Client: What surface does the binder cover on this target, an SRPBCC family protein from Bacteroidota?

Consultant: A largely hydrophobic patch formed by helices and neighbouring strands and loops, with some charged residues alongside. All structures and binding outcomes here are computed, and none is backed by experiment.

Client: Here is the target: MTIIKSNRESIGAPAEAIFNLLADYRNFNELLPEQVTNWKVSGDACSFTIKGMADISLKISQRLPNTQVIYSSLNASPFSFELVFNIEANSLSSFITCEFRGDLNPMLQMLAKAPLQNFVNMILDRLKFHFES

And the starting minibinder, 83 residues long: SEKIEEFGRELTRDVVIASRQLAAELKDVEDKLAAVRAGDGDGDGGETEEELEEARDDLIEQYRQMPPVAQLAVALFLITRNQ

The predicted pose of the binder on its target:
């Protein structure tokens, strides 16, 4: 199991507000860069594509009020991954981390570490922009 | 916002095409290496383990020279296609 962590981001919003946004999979589009295409919502899942590359479908698999939201991939077996959002209240603001969790072979783990870390950091930057803009 | 703008500027059609080609080549070389190391002969095409390792290292160097958005595209393609 490979775990790739974001920076610990400080966001000027209460934990409940951040949780409510993350806990609704329809909002996930707001966290994706503009270069992502084919955003859609179907049933209890969302999906998107980096143009011409990979199709990703996600479903929320865990909601712990004000503390954690987990998005799990719906791609076919045997490989799956999760995006784990951890929320920690800090007075009127919150600390947030996002983790990619997946089972990667050794070469892919080495190659994917930096770009996936940049990706989860960007998700948190967009989350921060949503609340602080 | 600087990170967001950089990501957007680096994802062009030419970058997408190059990224898919590199991902396909990395997968092909990894499959051939796995076959040779498992004793299933020389893979497909008569390449030795050493030749395949050199080809893989060349592809890894090409990957390392790509901009961050292209690296993400290759990684996600390999993650979702290898399963």
């Amino acid at each position: 199991m490979t775990i790739i962590k974001s920076n610990r981001e400080s966001i000027g919003a209460p934990a409940e507000a951040i949780f409510n946004l993350l806990a609704d999979y329809r909002n996930f589009n707001e966290l994706l860069p503009e270069q992502v295409t084919n955003w859609k919502v179907s049933g209890d899942a969302c999906s998107f594509t980096i143009k011409g590359m990979a199709d990703i479908s996600l479903k929320i698999s865990q909601r712990l009020p004000n503390t954690q939201v987990i998005y799990s991939s719906l791609n076919a077996s045997p490989f799956s991954f999760e995006l784990v959002f951890n929320i920690e209240a800090n007075s009127l603001s919150s600390f947030i981390t996002c983790e990619f969790r997946g089972d990667l072979n050794p070469m892919l783990q080495m190659l994917a570490k930096a770009p996936l870390q940049n990706f989860v950091n960007m998700i948190l930057d967009r989350l921060k922009f949503h609340f602080e803009s | 916002s600087e990170k967001i703008e950089e990501f957007g500027r680096e994802l062009t059609r030419d970058v997408v095409i190059a990224s898919r080609q590199l991902a396909a080549e990395l997968k092909d070389v990894e499959d051939k290496l796995a076959a040779v190391r498992a004793g299933d002969g020389d893979g497909d095409g008569g390449e030795t383990e050493e030749e395949l390792e050199e080809a893989r290292d060349d592809l890894i160097e090409q990957y390392r020279q790509m901009p961050p958005v292209a690296q993400l595209a290759v990684a996600l393609f390999l993650i979702t296609r290898n399963q």

With that as our first reference, does L11M+L78F+I79L reduce predicted affinity?

Consultant: Yes, it seems to drop sharply. In the reference, binder L11 grazes target Q35, L78 rests on target L108, and I79 meets target F79, L104 and L108. The variant has no reliable pose, so I cannot single out a cause.

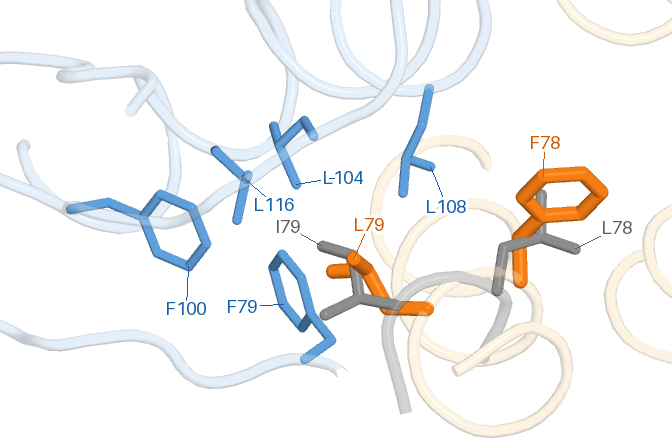
Binder I79L and L78F near target F79, L104 and L108, with old side chains gray, new ones orange and target residues blue. Throughout, dashed lines are the polar contacts of just the one model drawn; a bond that most other predictions lack is treated as absent in the text.

Client: Is G8F predicted to bind more weakly than the reference, or more strongly?

Consultant: Probably neither; the prediction is roughly equal. Glycine in helix 1 only brushes target Q35, whereas the ring lies against P33 and Q35. The pose shifts: binder I4 gains target P33 and M122, but binder F7 loses P33 and binder E5 nears the like-charged target E34. Gains and losses may cancel, and the mutation is not kept.

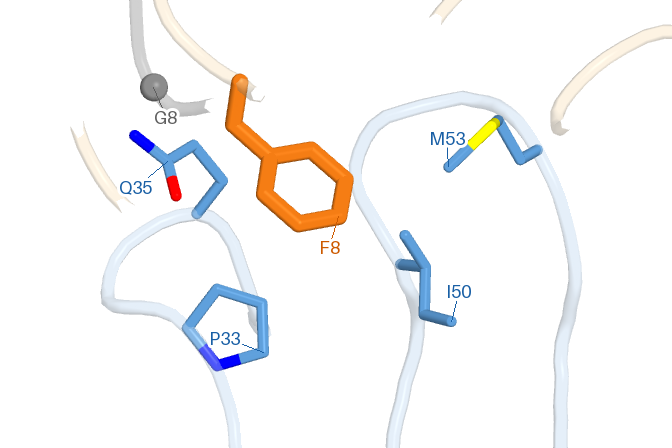
Binder G8F beside target P33 and Q35.

Client: What happens with L78F alone?

Consultant: Predicted binding deteriorates badly. Leucine in helix 4 sits against target L108, and phenylalanine leaves no dependable pose. The ring may be too bulky, and it could account for the first round's loss by itself.

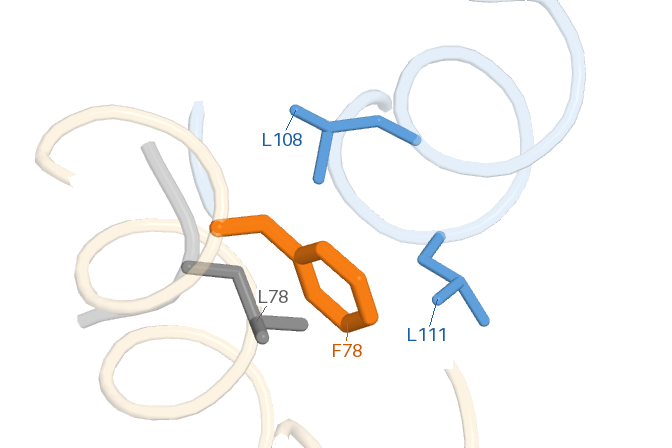
Binder L78F beside target L108 and L111.

Client: Does computed binding rise after L72I?

Consultant: No, it is predicted to fall steeply. Binder L72, in helix 4, touches target I50, P115 and F119; isoleucine keeps P115 and F119 but loses I50. Branching next to the backbone may shorten its reach and suit the helix less well.

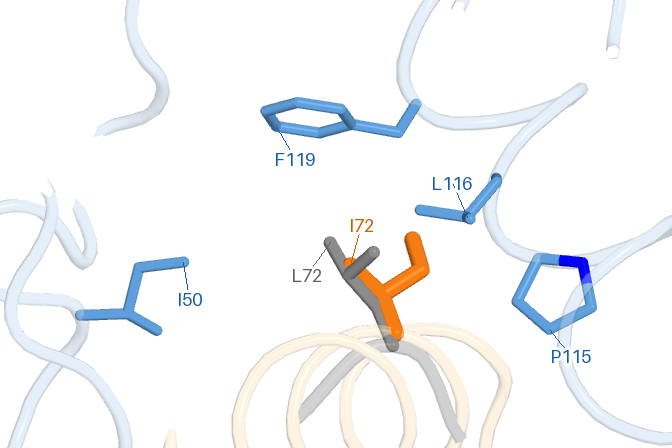
Binder L72I among target I50, P115 and F119.

Client: What does Y63N do?

Consultant: It impairs modelled binding. The tyrosine in helix 3 leans on target L111 and hydrogen-bonds to its backbone. Asparagine still touches L111, but the bond disappears and the pose shifts, probably because the side chain is too short.

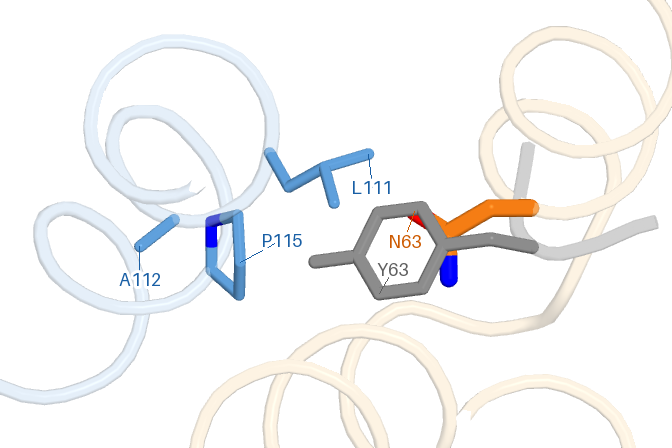
Binder Y63N near target L111 and A112.

Client: Is the target expected to be bound less tightly after L11A+L72V+L78A?

Consultant: Yes, much less tightly, by prediction. All three leucines shrink, including those that cover target I50, P115, F119 and L108. Lost hydrophobic contact is a plausible cause, but no credible pose emerges to confirm it.

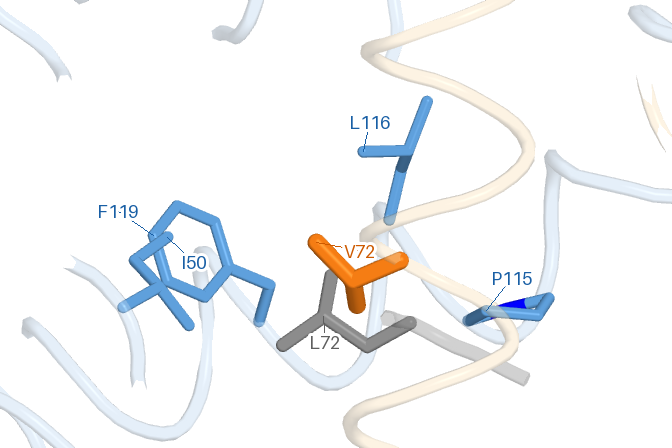
Binder L72V near target I50, P115 and F119.

Client: Does L11H+V15I+S19L reduce modelled affinity?

Consultant: Yes, computed affinity drops greatly. In the reference, binder L11 skims target Q35, V15 has no lasting target contact, and S19 in helix 2 touches target M53. The variant cannot be placed reliably, so the contacts do not explain the loss.

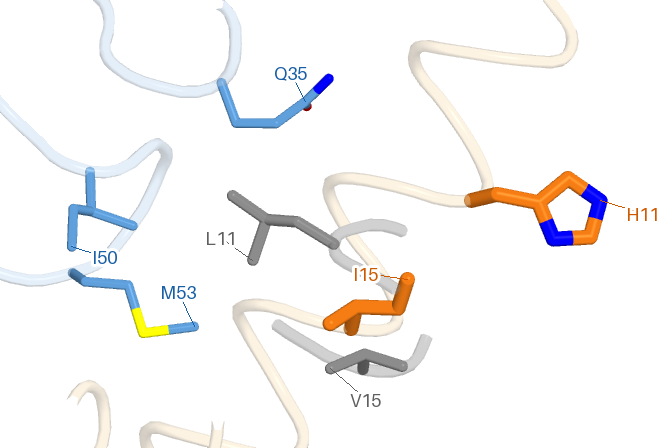
Binder L11H and V15I near target Q35, I50 and M53, with the variant overlaid on the reference pose.

Client: Is G8F+I79L+Q83N expected to bind more weakly or more strongly?

Consultant: More strongly, the prediction says, and it becomes the reference. Binder F8 now covers target P33, Q35 and M122, with the pose shifting and I4, E5 and F7 changing as before. Binder L79 keeps isoleucine's partners, target F79, L104 and L108. Binder N83 lightly touches target P78 and F79, where glutamine had no steady contact. G8F alone was level, so the other mutations seem to matter, but I cannot divide the credit.

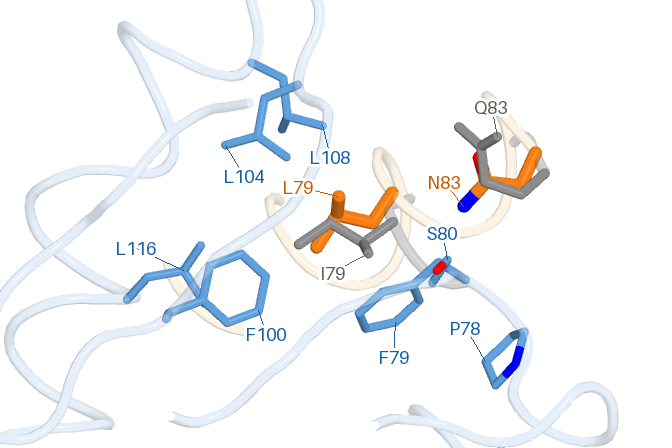
Binder I79L and Q83N near target P78, F79, L104 and L108.

Client: What happens with F8H+E30K+L72F?

Consultant: Predicted binding deteriorates severely. The binder adopts a different pose, in which H8 loses the ring's contacts with target P33, Q35 and M122. Binder position 30 leaves target M107 to graze K51 and M53, and position 72 trades target P115 and F119 for I56, F79 and L116. Any of the mutations might drive this.

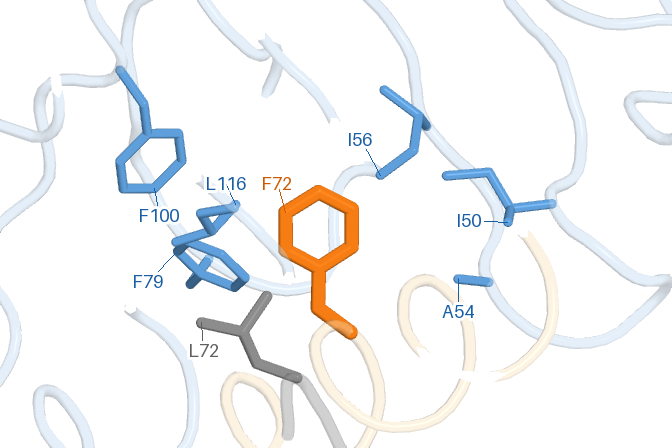
Binder L72F near target I56, F79 and L116, with the old binder overlaid on the new pose.

Client: Does predicted binding rise after I4Y+R9E+L72K?

Consultant: No, it is expected to fall a long way. Binder I4 had touched target P33 and M122, R9 had brushed Q35, and L72 had met P115 and F119. A charged lysine on that nonpolar surface is a suspect, though no trustworthy pose remains to check.

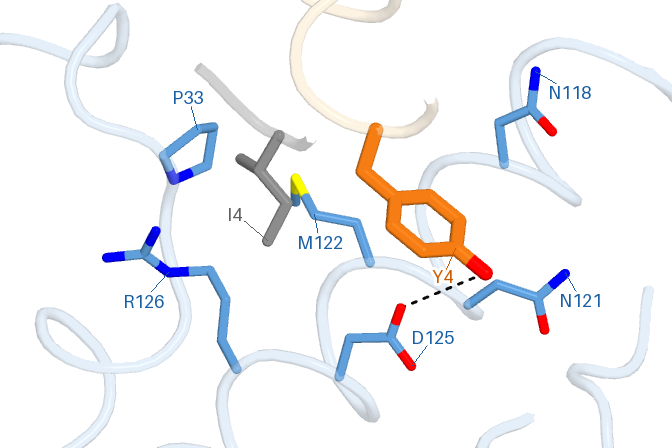
Binder I4Y near target P33, M122 and R126.

Client: What does S1A+L72I+F77V do?

Consultant: It greatly impairs predicted binding. The mutations alter the binder's contacts with target F129, with P115 and F119, and with M53, respectively, and no pose is convincing. L72I was already damaging on the starting design, so it may contribute here.

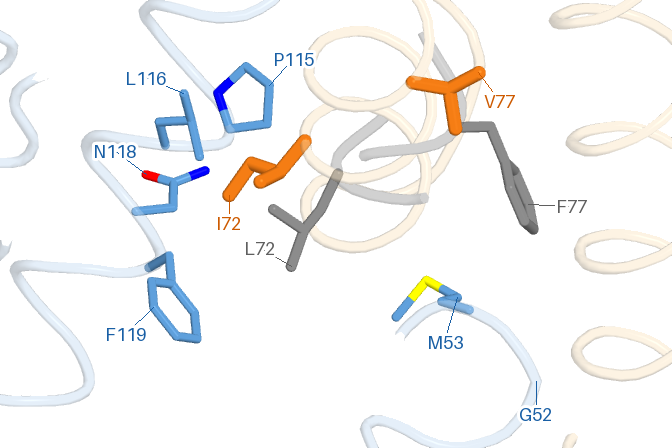
Binder L72I and F77V near target M53, P115 and F119, with the variant overlaid on the reference pose.

Client: Is the target expected to be bound less tightly after L26Y?

Consultant: Yes, less tightly in the prediction. Tyrosine in helix 2 keeps leucine's contact with target M107 and adds L111. However, binder L78 loses M107, L76 loses target F79, and E5 loses its packing against target E34. The larger ring may disturb the fit elsewhere.

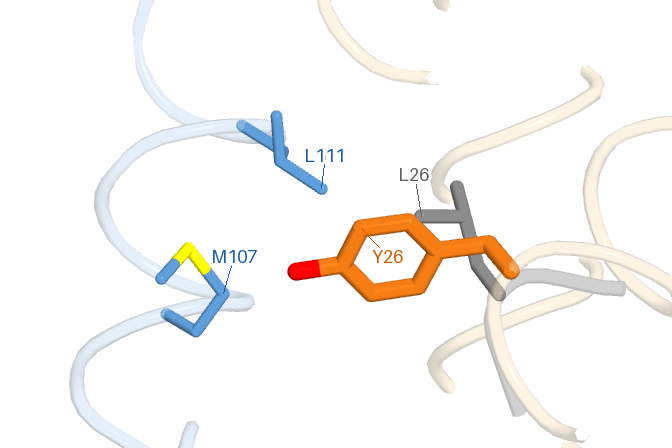
Binder L26Y beside target M107 and L111.

Client: Does L79Q reduce computed affinity?

Consultant: Yes, predicted affinity decreases. Glutamine retains target F79, L104 and L108 and adds a hydrogen bond to the backbone of target D103. Binder F8 also gains target I50, and L72 gains M53 and L116. Perhaps stripping water from an amide in this hydrophobic spot costs more than those contacts repay.

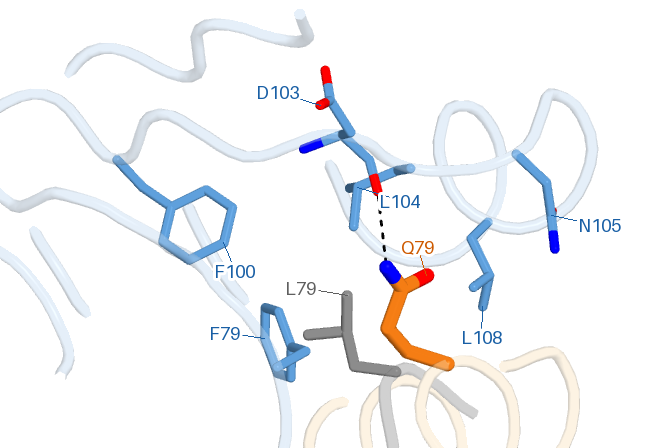
Binder L79Q among target F79, D103, L104 and L108.

Client: On the present reference, is L78F predicted to bind more weakly or more strongly?

Consultant: Far more weakly, as modelled. The ring touches target M107 and L108 just as leucine does, while binder L72 gives up target F119 and picks up M53. The extra bulk may nudge helix 4 out of its preferred seat.

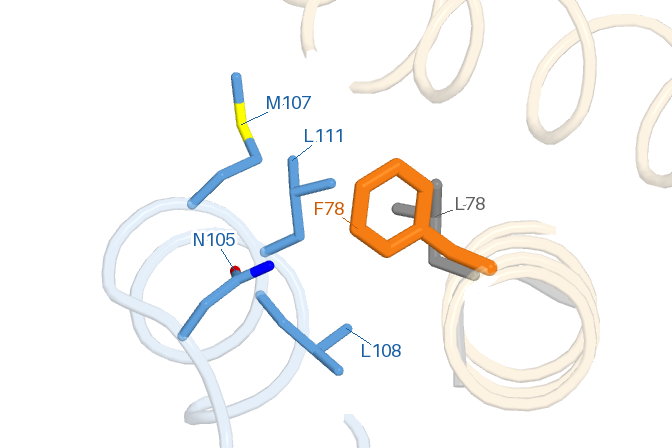
Binder L78F beside target M107 and L108.

Client: What happens with E5S+Q71L+L78V?

Consultant: Modelled binding deteriorates heavily. The reference has binder E5 against the like-charged target E34, Q71 on target P115, and L78 on target M107 and L108. Valine may fill leucine's place poorly, but without a reliable pose the cause stays open.

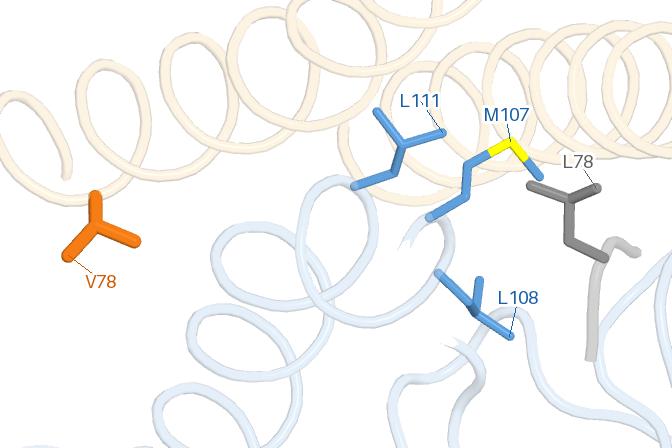
Binder L78V near target M107 and L108, with the variant overlaid on the reference pose.

Client: Does modelled binding rise after I4T+L72A+A73L?

Consultant: No, it is predicted to plunge. I4T puts a polar group by target P33 and M122, L72A removes bulk from target P115 and F119, and A73L adds bulk at target M53. Each could hurt, and the model finds no clear pose.

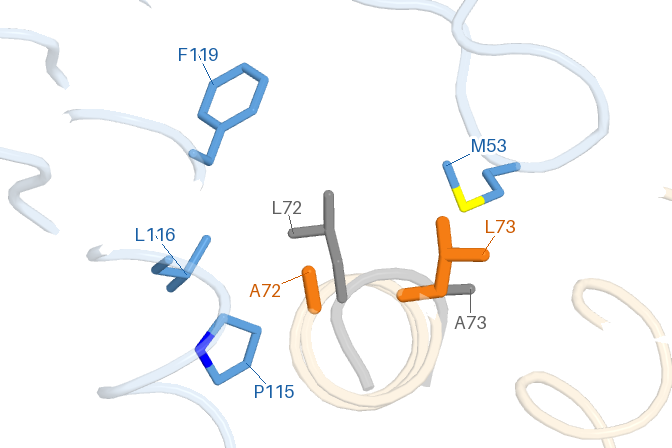
Binder L72A and A73L near target M53, P115 and F119, with the variant overlaid on the reference pose.

Client: What does L72F do alone?

Consultant: It enhances predicted binding and becomes the reference. Phenylalanine keeps leucine's partners, target P115 and F119, and an aromatic face may suit those rings better. Binder E5 gains a salt bridge to target R126 and a backbone hydrogen bond with Q35. Binder V16 reaches target M53, while Q71 leaves P115. This suggests that the loss in round nine involved F8H, E30K or the combination.

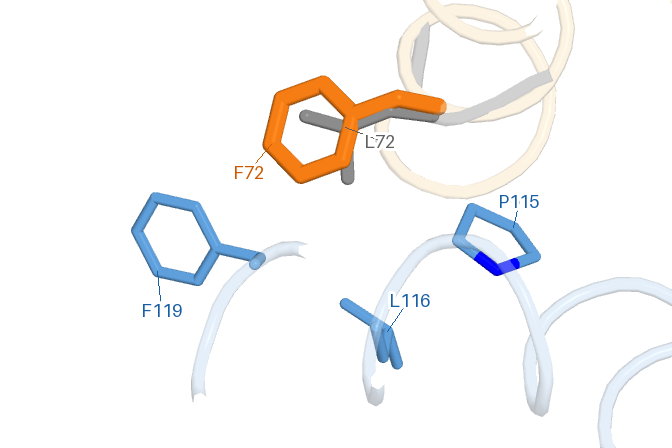
Binder L72F beside target P115, L116 and F119.

Client: Which design is best overall?

Consultant: That one, carrying G8F+L72F+I79L+Q83N. It has a confidently modelled interface and is predicted to bind far better than the start.

Its sequence is: SEKIEEFFRELTRDVVIASRQLAAELKDVEDKLAAVRAGDGDGDGGETEEELEEARDDLIEQYRQMPPVAQFAVALFLLTRNN

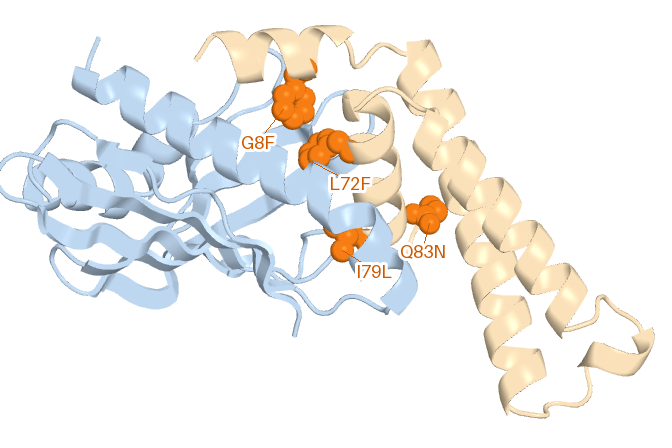
The final complex, with the target pale blue, the binder pale orange and side chains differing from the start as orange spheres.

Client: So what does this target want from a binder?

Consultant: The predictions favor a well-fitted hydrophobic helix 4: phenylalanine at binder position 72 against target P115 and F119, leucine at 78 against L108, and a nonpolar chain such as leucine at 79 against F79, L104 and L108. They also favor binder Y63 bonding to the backbone of target L111, and L26 on target M107. In helix 1, the best design sets I4 and F8 by target P33 and pairs K3 and E5 with target D125 and R126, though F8 brought no gain alone.

They argue against isoleucine at binder position 72, phenylalanine at 78, glutamine at 79, asparagine at 63 and tyrosine at 26. Small or charged residues at 72 and small ones at 78 also fared poorly, but only alongside other mutations. An added contact or hydrogen bond does not guarantee better predicted binding; the side chain's shape and polarity seem to matter more.